The binder covers a patch of the 3-oxoacyl-[acyl-carrier-protein] reductase MabA from Nocardia flavorosea where the N-terminal segment, glycine-containing loops and two helix ends meet. The patch offers both exposed backbone and nonpolar side chains.

Target sequence, possibly a single domain: MTGTRLAGKTVLVTGVGQGIGRGTALALAKEGAQVVLCGRTKSKCDAVVGEFESFGGVGLSLACDVANRADVDRTVAAAVEHFGALDGLVNNAAGSVHRLLADTTDEDVD

Starting binder, a nanobody (VHH): EVQLVESGGGLVQAGGSLRLSCVASGITISNNLLAWYRQPPGNERDWVATIFRDRLNYADSVKGRFTVSRDNAKNTLYLQMNSLEPEDTATYYCWDNRRNIWGQGTLVTVSS

The predicted pose of the binder on its target:
Amino acid sequence: MTGTRLAGKTVLVTGVGQGIGRGTALALAKEGAQVVLCGRTKSKCDAVVGEFESFGGVGLSLACDVANRADVDRTVAAAVEHFGALDGLVNNAAGSVHRLLADTTDEDVD
Amino acid sequence: EVQLVESGGGLVQAGGSLRLSCVASGITISNNLLAWYRQPPGNERDWVATIFRDRLNYADSVKGRFTVSRDNAKNTLYLQMNSLEPEDTATYYCWDNRRNIWGQGTLVTVSS
């Protein structure tokens, strides 16, 4: 981890469980962000968080169907509980779940 | 007023040990993401070790030789360095992620 541009920021990255957004998640973590990853397949998100360990990054992985409001609410709540904030969102599943960003924005803040 | 201060650096022969300390003032470091970095002479700052809550991670180059720990009562981060090699020669910095602040650094020189 050589960058600190995002130090102190917590960012949610969606769509990671299908391989989409792995590169984005790694890039954010390398810049000092605390990265919350969600996707349909938790074990794939777990694997990406495990890759953070090689450069001192930190993350939280969750199974989350981004079309399911309860899953999204739980993911946001877990991010805030674990890291104390949620400062940003990268929606790699935007083409798959058209309403996610609008709904997530309404429910981002605790 | 917020400050991290490293100490414990010095000259040591290869195979030796040192313990570095990083004392925080003006902030409480419990539960923070904290890290040790090092900057070899003429090079960029490299990640060494990270502690977040009860999770510890190490760079491959120091794994098994270095141990990071935290004493919340003393508001202090530690780096125990064993089996030191000349390639470990660097200025060592502690870093607090939440406020993106660095200490002044403590020089470690490992002679062959």

All structures and binding effects described here are computed, not measured. Residues are numbered sequentially along each chain. Each variant applies one or more swaps to the incumbent, the best binder so far.

## Variant 1

Binder R53, in CDR2, hydrogen-bonds to the backbone of target H82. What does R53→K do?

Result: Predicted affinity is higher, and K53 is kept. Lysine makes the same bond, while binder R55 loses its salt bridge to target E53. These contacts do not explain the gain.

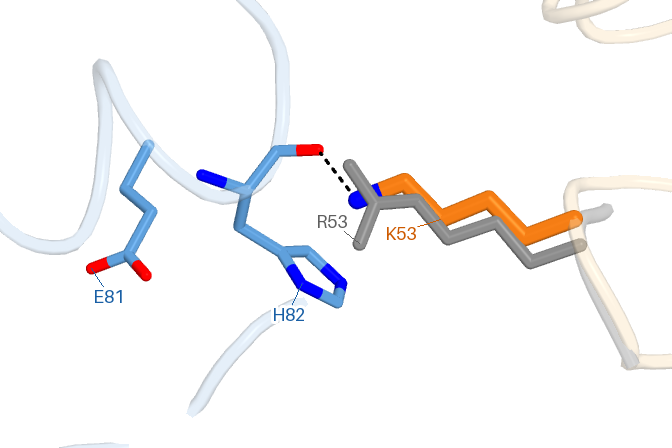
R53→K beside target E81 and H82, with the old side chain gray, the new one orange and target residues blue. Here and below, any dashes link polar atoms that lie close in one sampled model; the description keeps to bonds found in a majority of the models.

## Variant 2

Binder K53 now holds that bond to target H82. What happens with the shorter K53→S?

Result: Predicted affinity is lower, so lysine stays. Serine makes no lasting target contact, probably because it cannot reach.

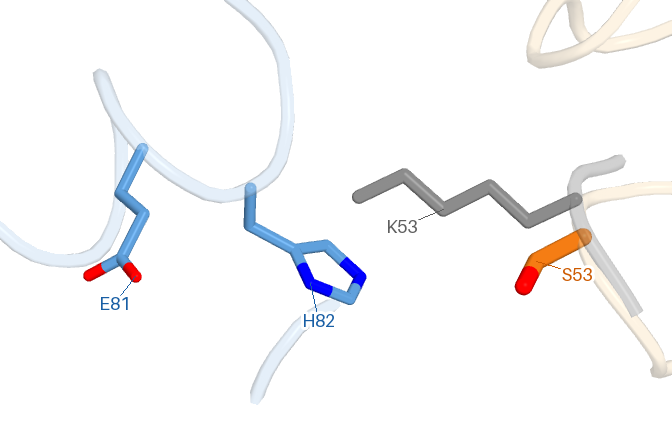
K53→S beside target E81 and H82.

## Variant 3

Binder N57, in CDR2, rests against target E53. How does the nonpolar N57→L fare?

Result: L57 joins the incumbent with higher predicted affinity. It touches target E53 and G56, the binder's R55 salt bridge returns, and binder N100 gains a hydrogen bond to the backbone of target T4. Leucine may seat the loop more snugly.

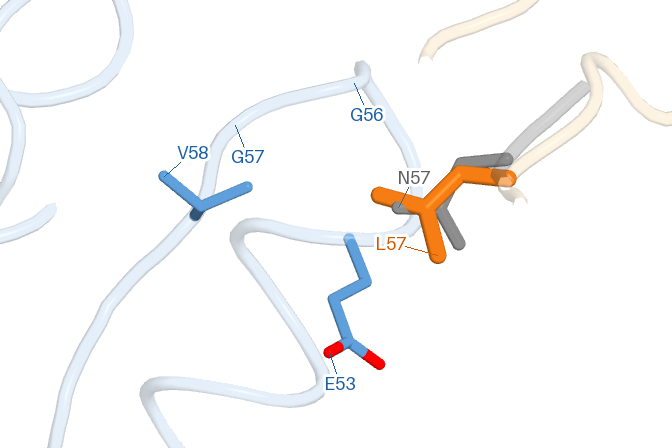
N57→L near target E53, G56, G57 and V58.

## Variant 4

Binder L33 touches target V58, binder F52 lies against target V58, H82 and F83, and binder R98 grazes target G8. What comes of combining L33→F, F52→L and R98→K?

Result: Predicted affinity is about the same, and the incumbent stands. F33 adds contacts with target M1 and Q34, L52 loses target H82, and K98 still grazes target G8. Gains and losses may cancel.

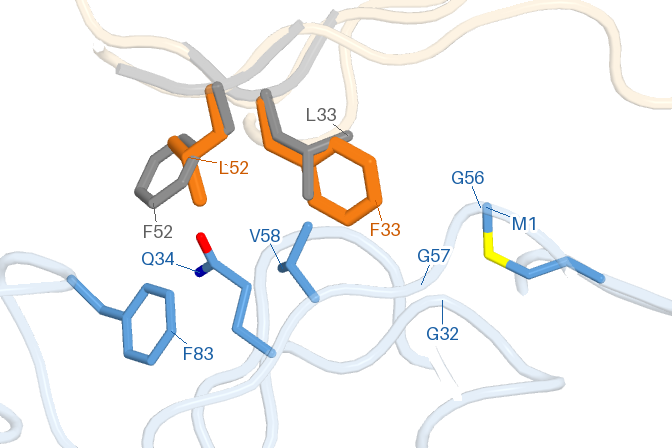
L33→F and F52→L near target M1, Q34, V58 and F83.

## Variant 5

In CDR3, binder N97 hydrogen-bonds to the target backbone at G8 and G32, and binder N100 does so at T4. Both touch target A7. What if N97→A and N100→I accompany F52→Y, at the ring facing target V58, H82 and F83?

Result: Predicted affinity is much lower, and nothing is kept. No reliable binding arrangement emerges. Removing two hydrogen-bonding amides could matter, but no single swap can be blamed.

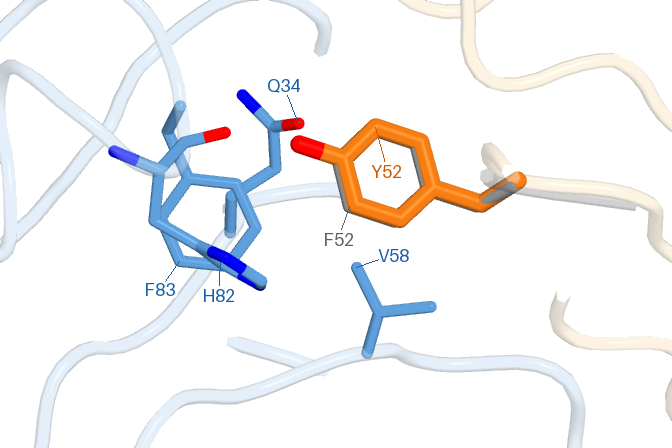
F52→Y, overlaid on the earlier design's pose, near target V58, H82 and F83.

## Variant 6

Binder F52 spans target V58, H82 and F83. What does F52→L do alone?

Result: F52 stays, as predicted affinity is much lower with leucine. Binder L52 and K53 both lack packing against target H82, and binder N100 loses its bond to target T4. Leucine seems too small here, a shortfall that F33 may have offset in variant 4.

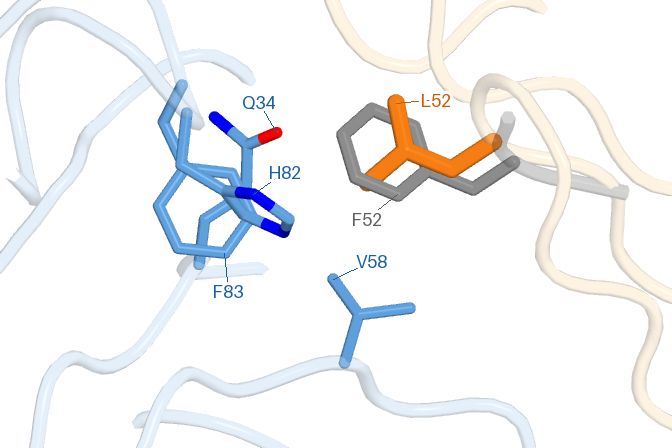
F52→L near target Q34, V58, H82 and F83.

## Variant 7

Binder T50 hydrogen-bonds to the backbone of target G56, binder F52 covers target V58, H82 and F83, and binder L57 meets target E53 and G56. How do T50→M, F52→Y and L57→F fare together?

Result: Predicted affinity is much lower, and the incumbent holds. The binder cannot be placed with confidence. Three larger side chains may crowd CDR2. Variant 5 also carries Y52, but neither variant isolates it.

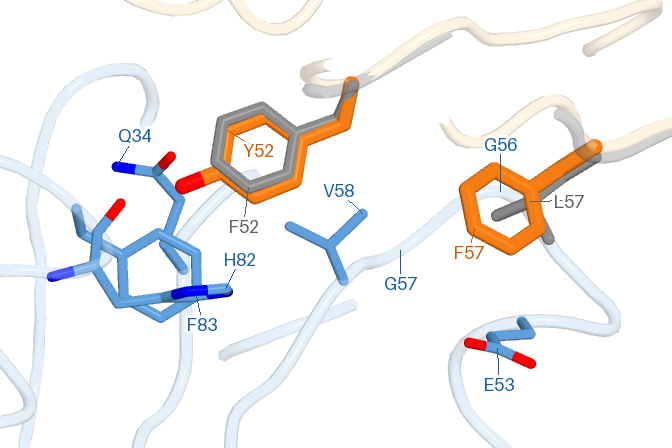
L57→F and F52→Y, overlaid on the earlier design's pose, near target E53, G56, V58, H82 and F83.

## Variant 8

Binder L33, in CDR1, leans on target V58. What follows from shifting its branch point with L33→I?

Result: Predicted affinity is essentially unchanged, so L33 stays. Isoleucine touches target Q34 as well as V58, but nonpolar contact with that glutamine apparently adds little.

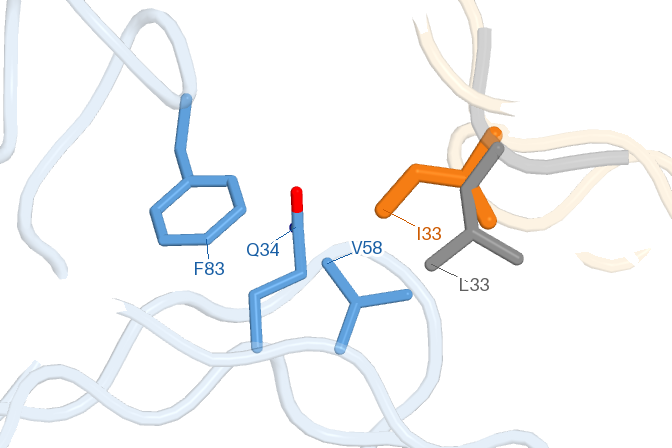
L33→I near target Q34, V58 and F83.

## Variant 9

What if L33→N puts a polar side chain at the same contact with target V58?

Result: Predicted affinity is higher, and N33 is carried forward. It still touches target V58 and now hydrogen-bonds to target Q34, whose amide probably prefers a polar partner.

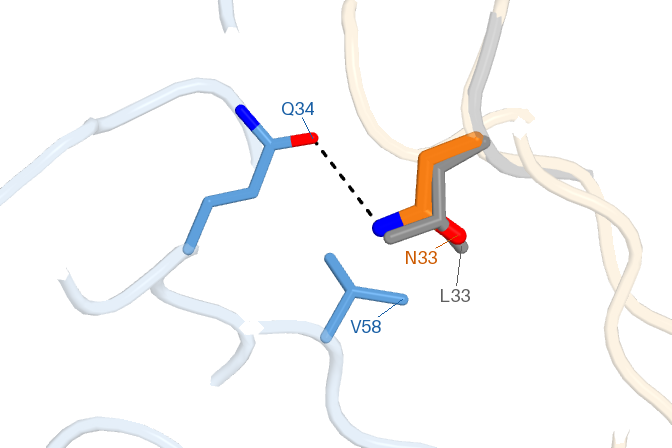
L33→N beside target Q34 and V58.

## Variant 10

Binder N32 has no consistent target contact. Does the longer, charged N32→R change anything?

Result: Predicted affinity is about level, and the swap is dropped. Arginine finds no steady partner either.

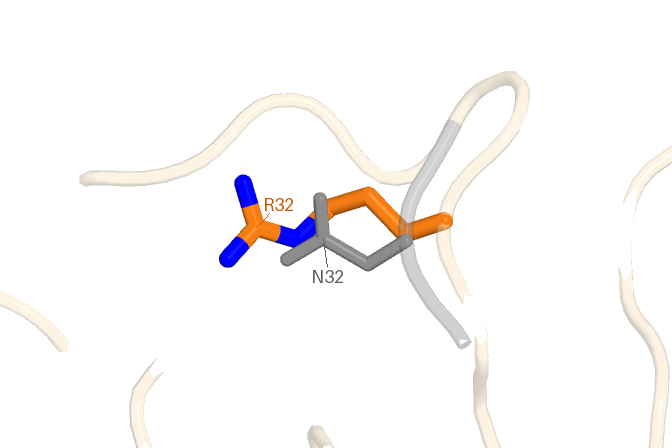
N32→R, with no target residue close enough to draw.

## Variant 11

With N33 in place, binder F52 still meets target V58, H82 and F83. How does F52→L fare now?

Result: Again predicted affinity is much lower, and F52 remains. Leucine only brushes target E53, binder N33 leaves target V58, and binder K53 loses both its bond and its packing with target H82. The ring likely helps position its neighbours.

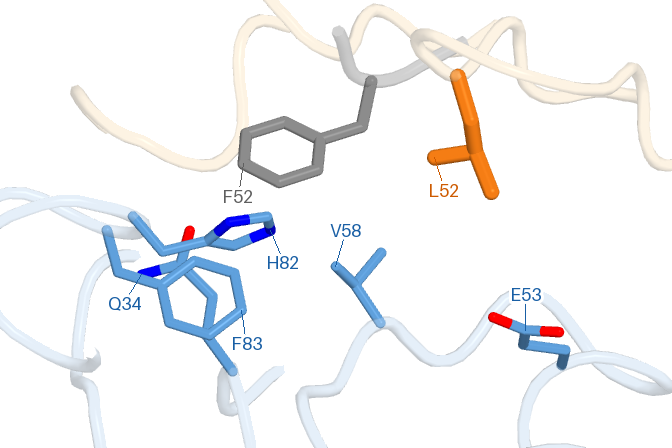
F52→L near target E53, V58, H82 and F83.

## Variant 12

Binder R98 only skims target G8. What does R98→K do by itself?

Result: The incumbent stays, with predicted affinity about equal. Lysine keeps the charge and the same marginal contact.

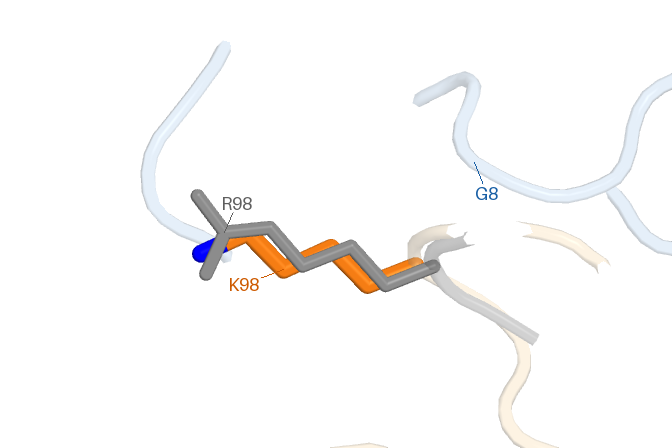
R98→K beside target G8.

## Variant 13

Binder N97 sits against target A7 and bonds to the target backbone at G8 and G32. What is the effect of N97→V?

Result: Predicted affinity is much lower, so N97 stays. Valine retains only the backbone-to-backbone bond with target G8, and binder N100 loses its bond to target T4. The likely cause is that valine's side chain cannot hydrogen-bond.

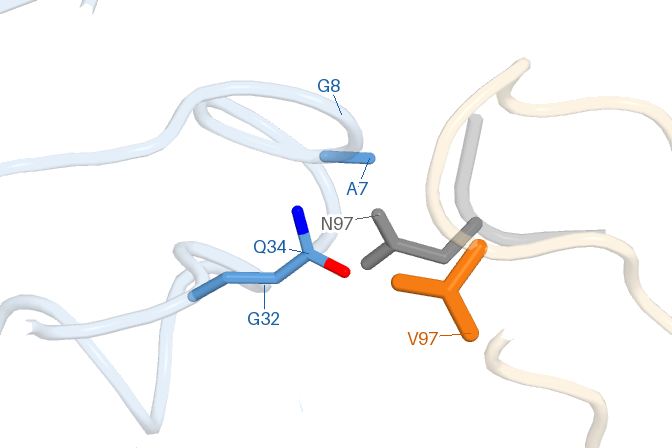
N97→V near target A7, G8, G32 and Q34.

## Variant 14

Binder T50 bonds to the backbone of target G56. What happens when T50→S removes a methyl group?

Result: Threonine is retained, since predicted affinity is lower with serine. S50 loses the bond and scarcely reaches target G56. The methyl may help aim the hydroxyl.

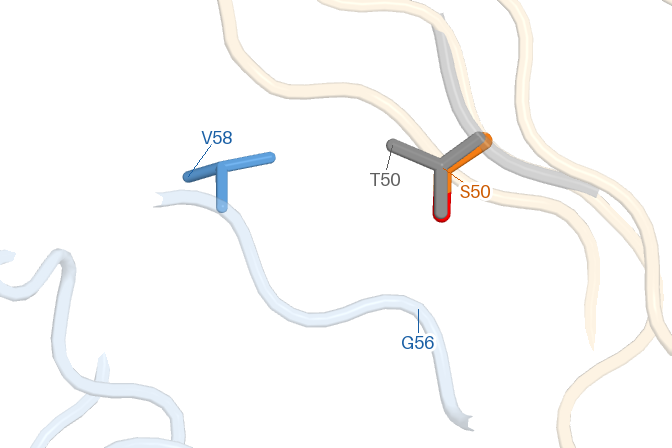
T50→S beside target G56 and V58.

## Variant 15

Binder K53 both lies against target H82 and bonds to its backbone. What does K53→S do in this incumbent?

Result: Predicted affinity is lower, and K53 stays. Serine has no stable contact, and binder N100 loses its bond to target T4, although binder Y37 gains contact with target M1. Reach again seems to matter.

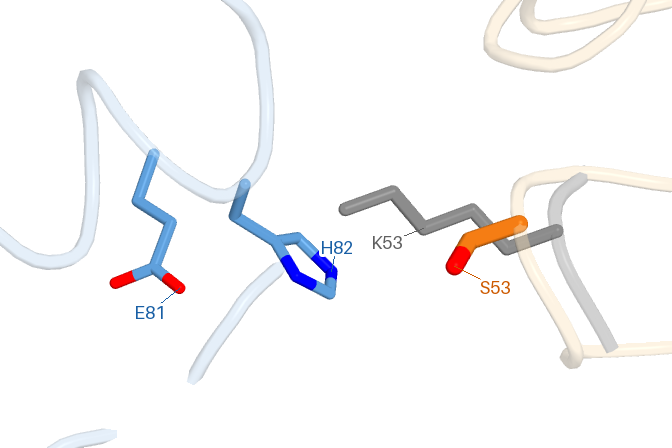
K53→S near target E81 and H82.

## Variant 16

Binder N97 engages target A7, G8 and G32. How does the small N97→A fare alone?

Result: Much lower predicted affinity leaves the incumbent in place. Alanine keeps only the main-chain bond to target G8, and binder N33 and N100 lose their bonds to target Q34 and T4. With valine faring similarly, the missing amide is the probable cause.

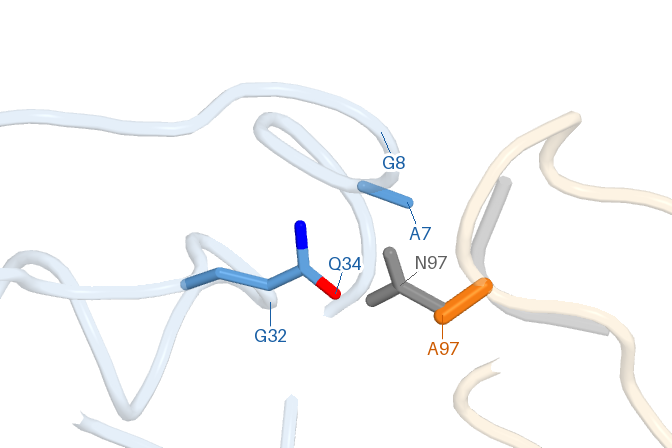
N97→A near target A7, G8, G32 and Q34.

## Variant 17

Binder N33 bonds to target Q34 and touches target V58. What does the aromatic N33→Y bring?

Result: Predicted affinity is similar, so N33 stays. Tyrosine rests on both residues and bonds instead to the backbone of target G56, while binder W95 loses target A7. One hydrogen bond may substitute for another.

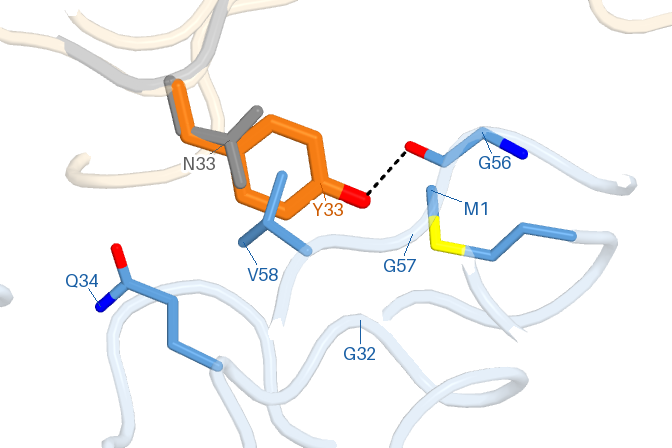
N33→Y near target Q34, G56 and V58.

## Variant 18

Binder N32 lacks a steady partner, binder N33 engages target Q34 and V58, and binder R98 grazes target G8. What do N32→R, N33→Q and R98→K do together?

Result: Predicted affinity is higher, and all three are kept. Q33 preserves the contacts of N33. K98 lies against target D108 and forms a salt bridge with it, R32 brushes that aspartate, and binder W95 gains contact with target M1. The charge pairing may help, but N32→R and R98→K are each neutral alone and N33→Q is untested alone, so the credit belongs to the combination.

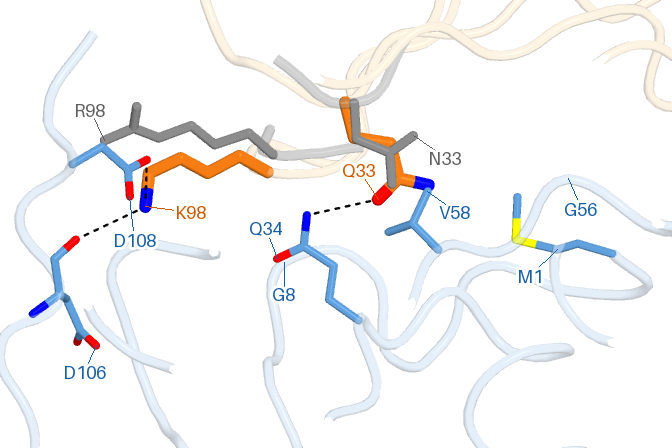
N33→Q and R98→K near target G8, Q34, V58 and D108.

## What this target wants

Variant 18 is the best design overall, with much higher predicted affinity than the start and a confidently modelled interface. It carries N32→R, L33→Q, R53→K, N57→L and R98→K.

Final sequence: EVQLVESGGGLVQAGGSLRLSCVASGITISNRQLAWYRQPPGNERDWVATIFKDRLLYADSVKGRFTVSRDNAKNTLYLQMNSLEPEDTATYYCWDNKRNIWGQGTLVTVSS

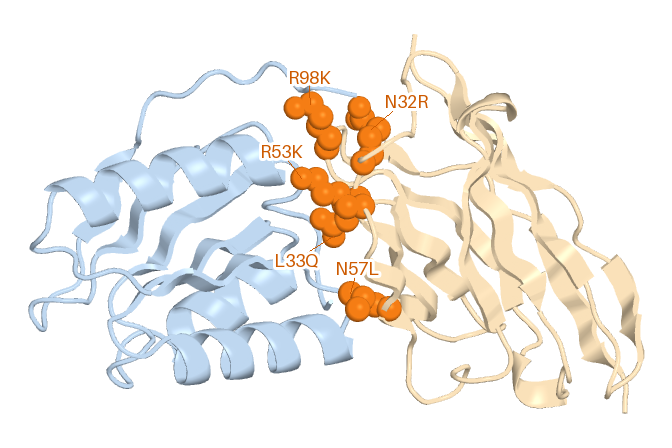
The final complex, with the target pale blue, the binder pale orange and side chains that differ from the start as orange spheres.

The predictions favor hydrogen bonds to exposed target backbone: from binder N97 to target G8 and G32, from binder T50 to target G56, and from the long binder K53 to target H82. For packing, they favor binder F52 over target V58, H82 and F83, and binder L57 against target E53 and G56. Binder W95 and N100 cover the target's N-terminal segment, though neither is swapped alone.

At binder position 33, they favor a hydrogen-bonding side chain that still touches target V58. Binder R55 and K98 pair with target E53 and D108, although the separate worth of these salt bridges is unknown. The predictions argue against removing the amide at binder position 97, shortening 50 or 53 to serine, shrinking F52 on its own, or enlarging 50, 52 and 57 together.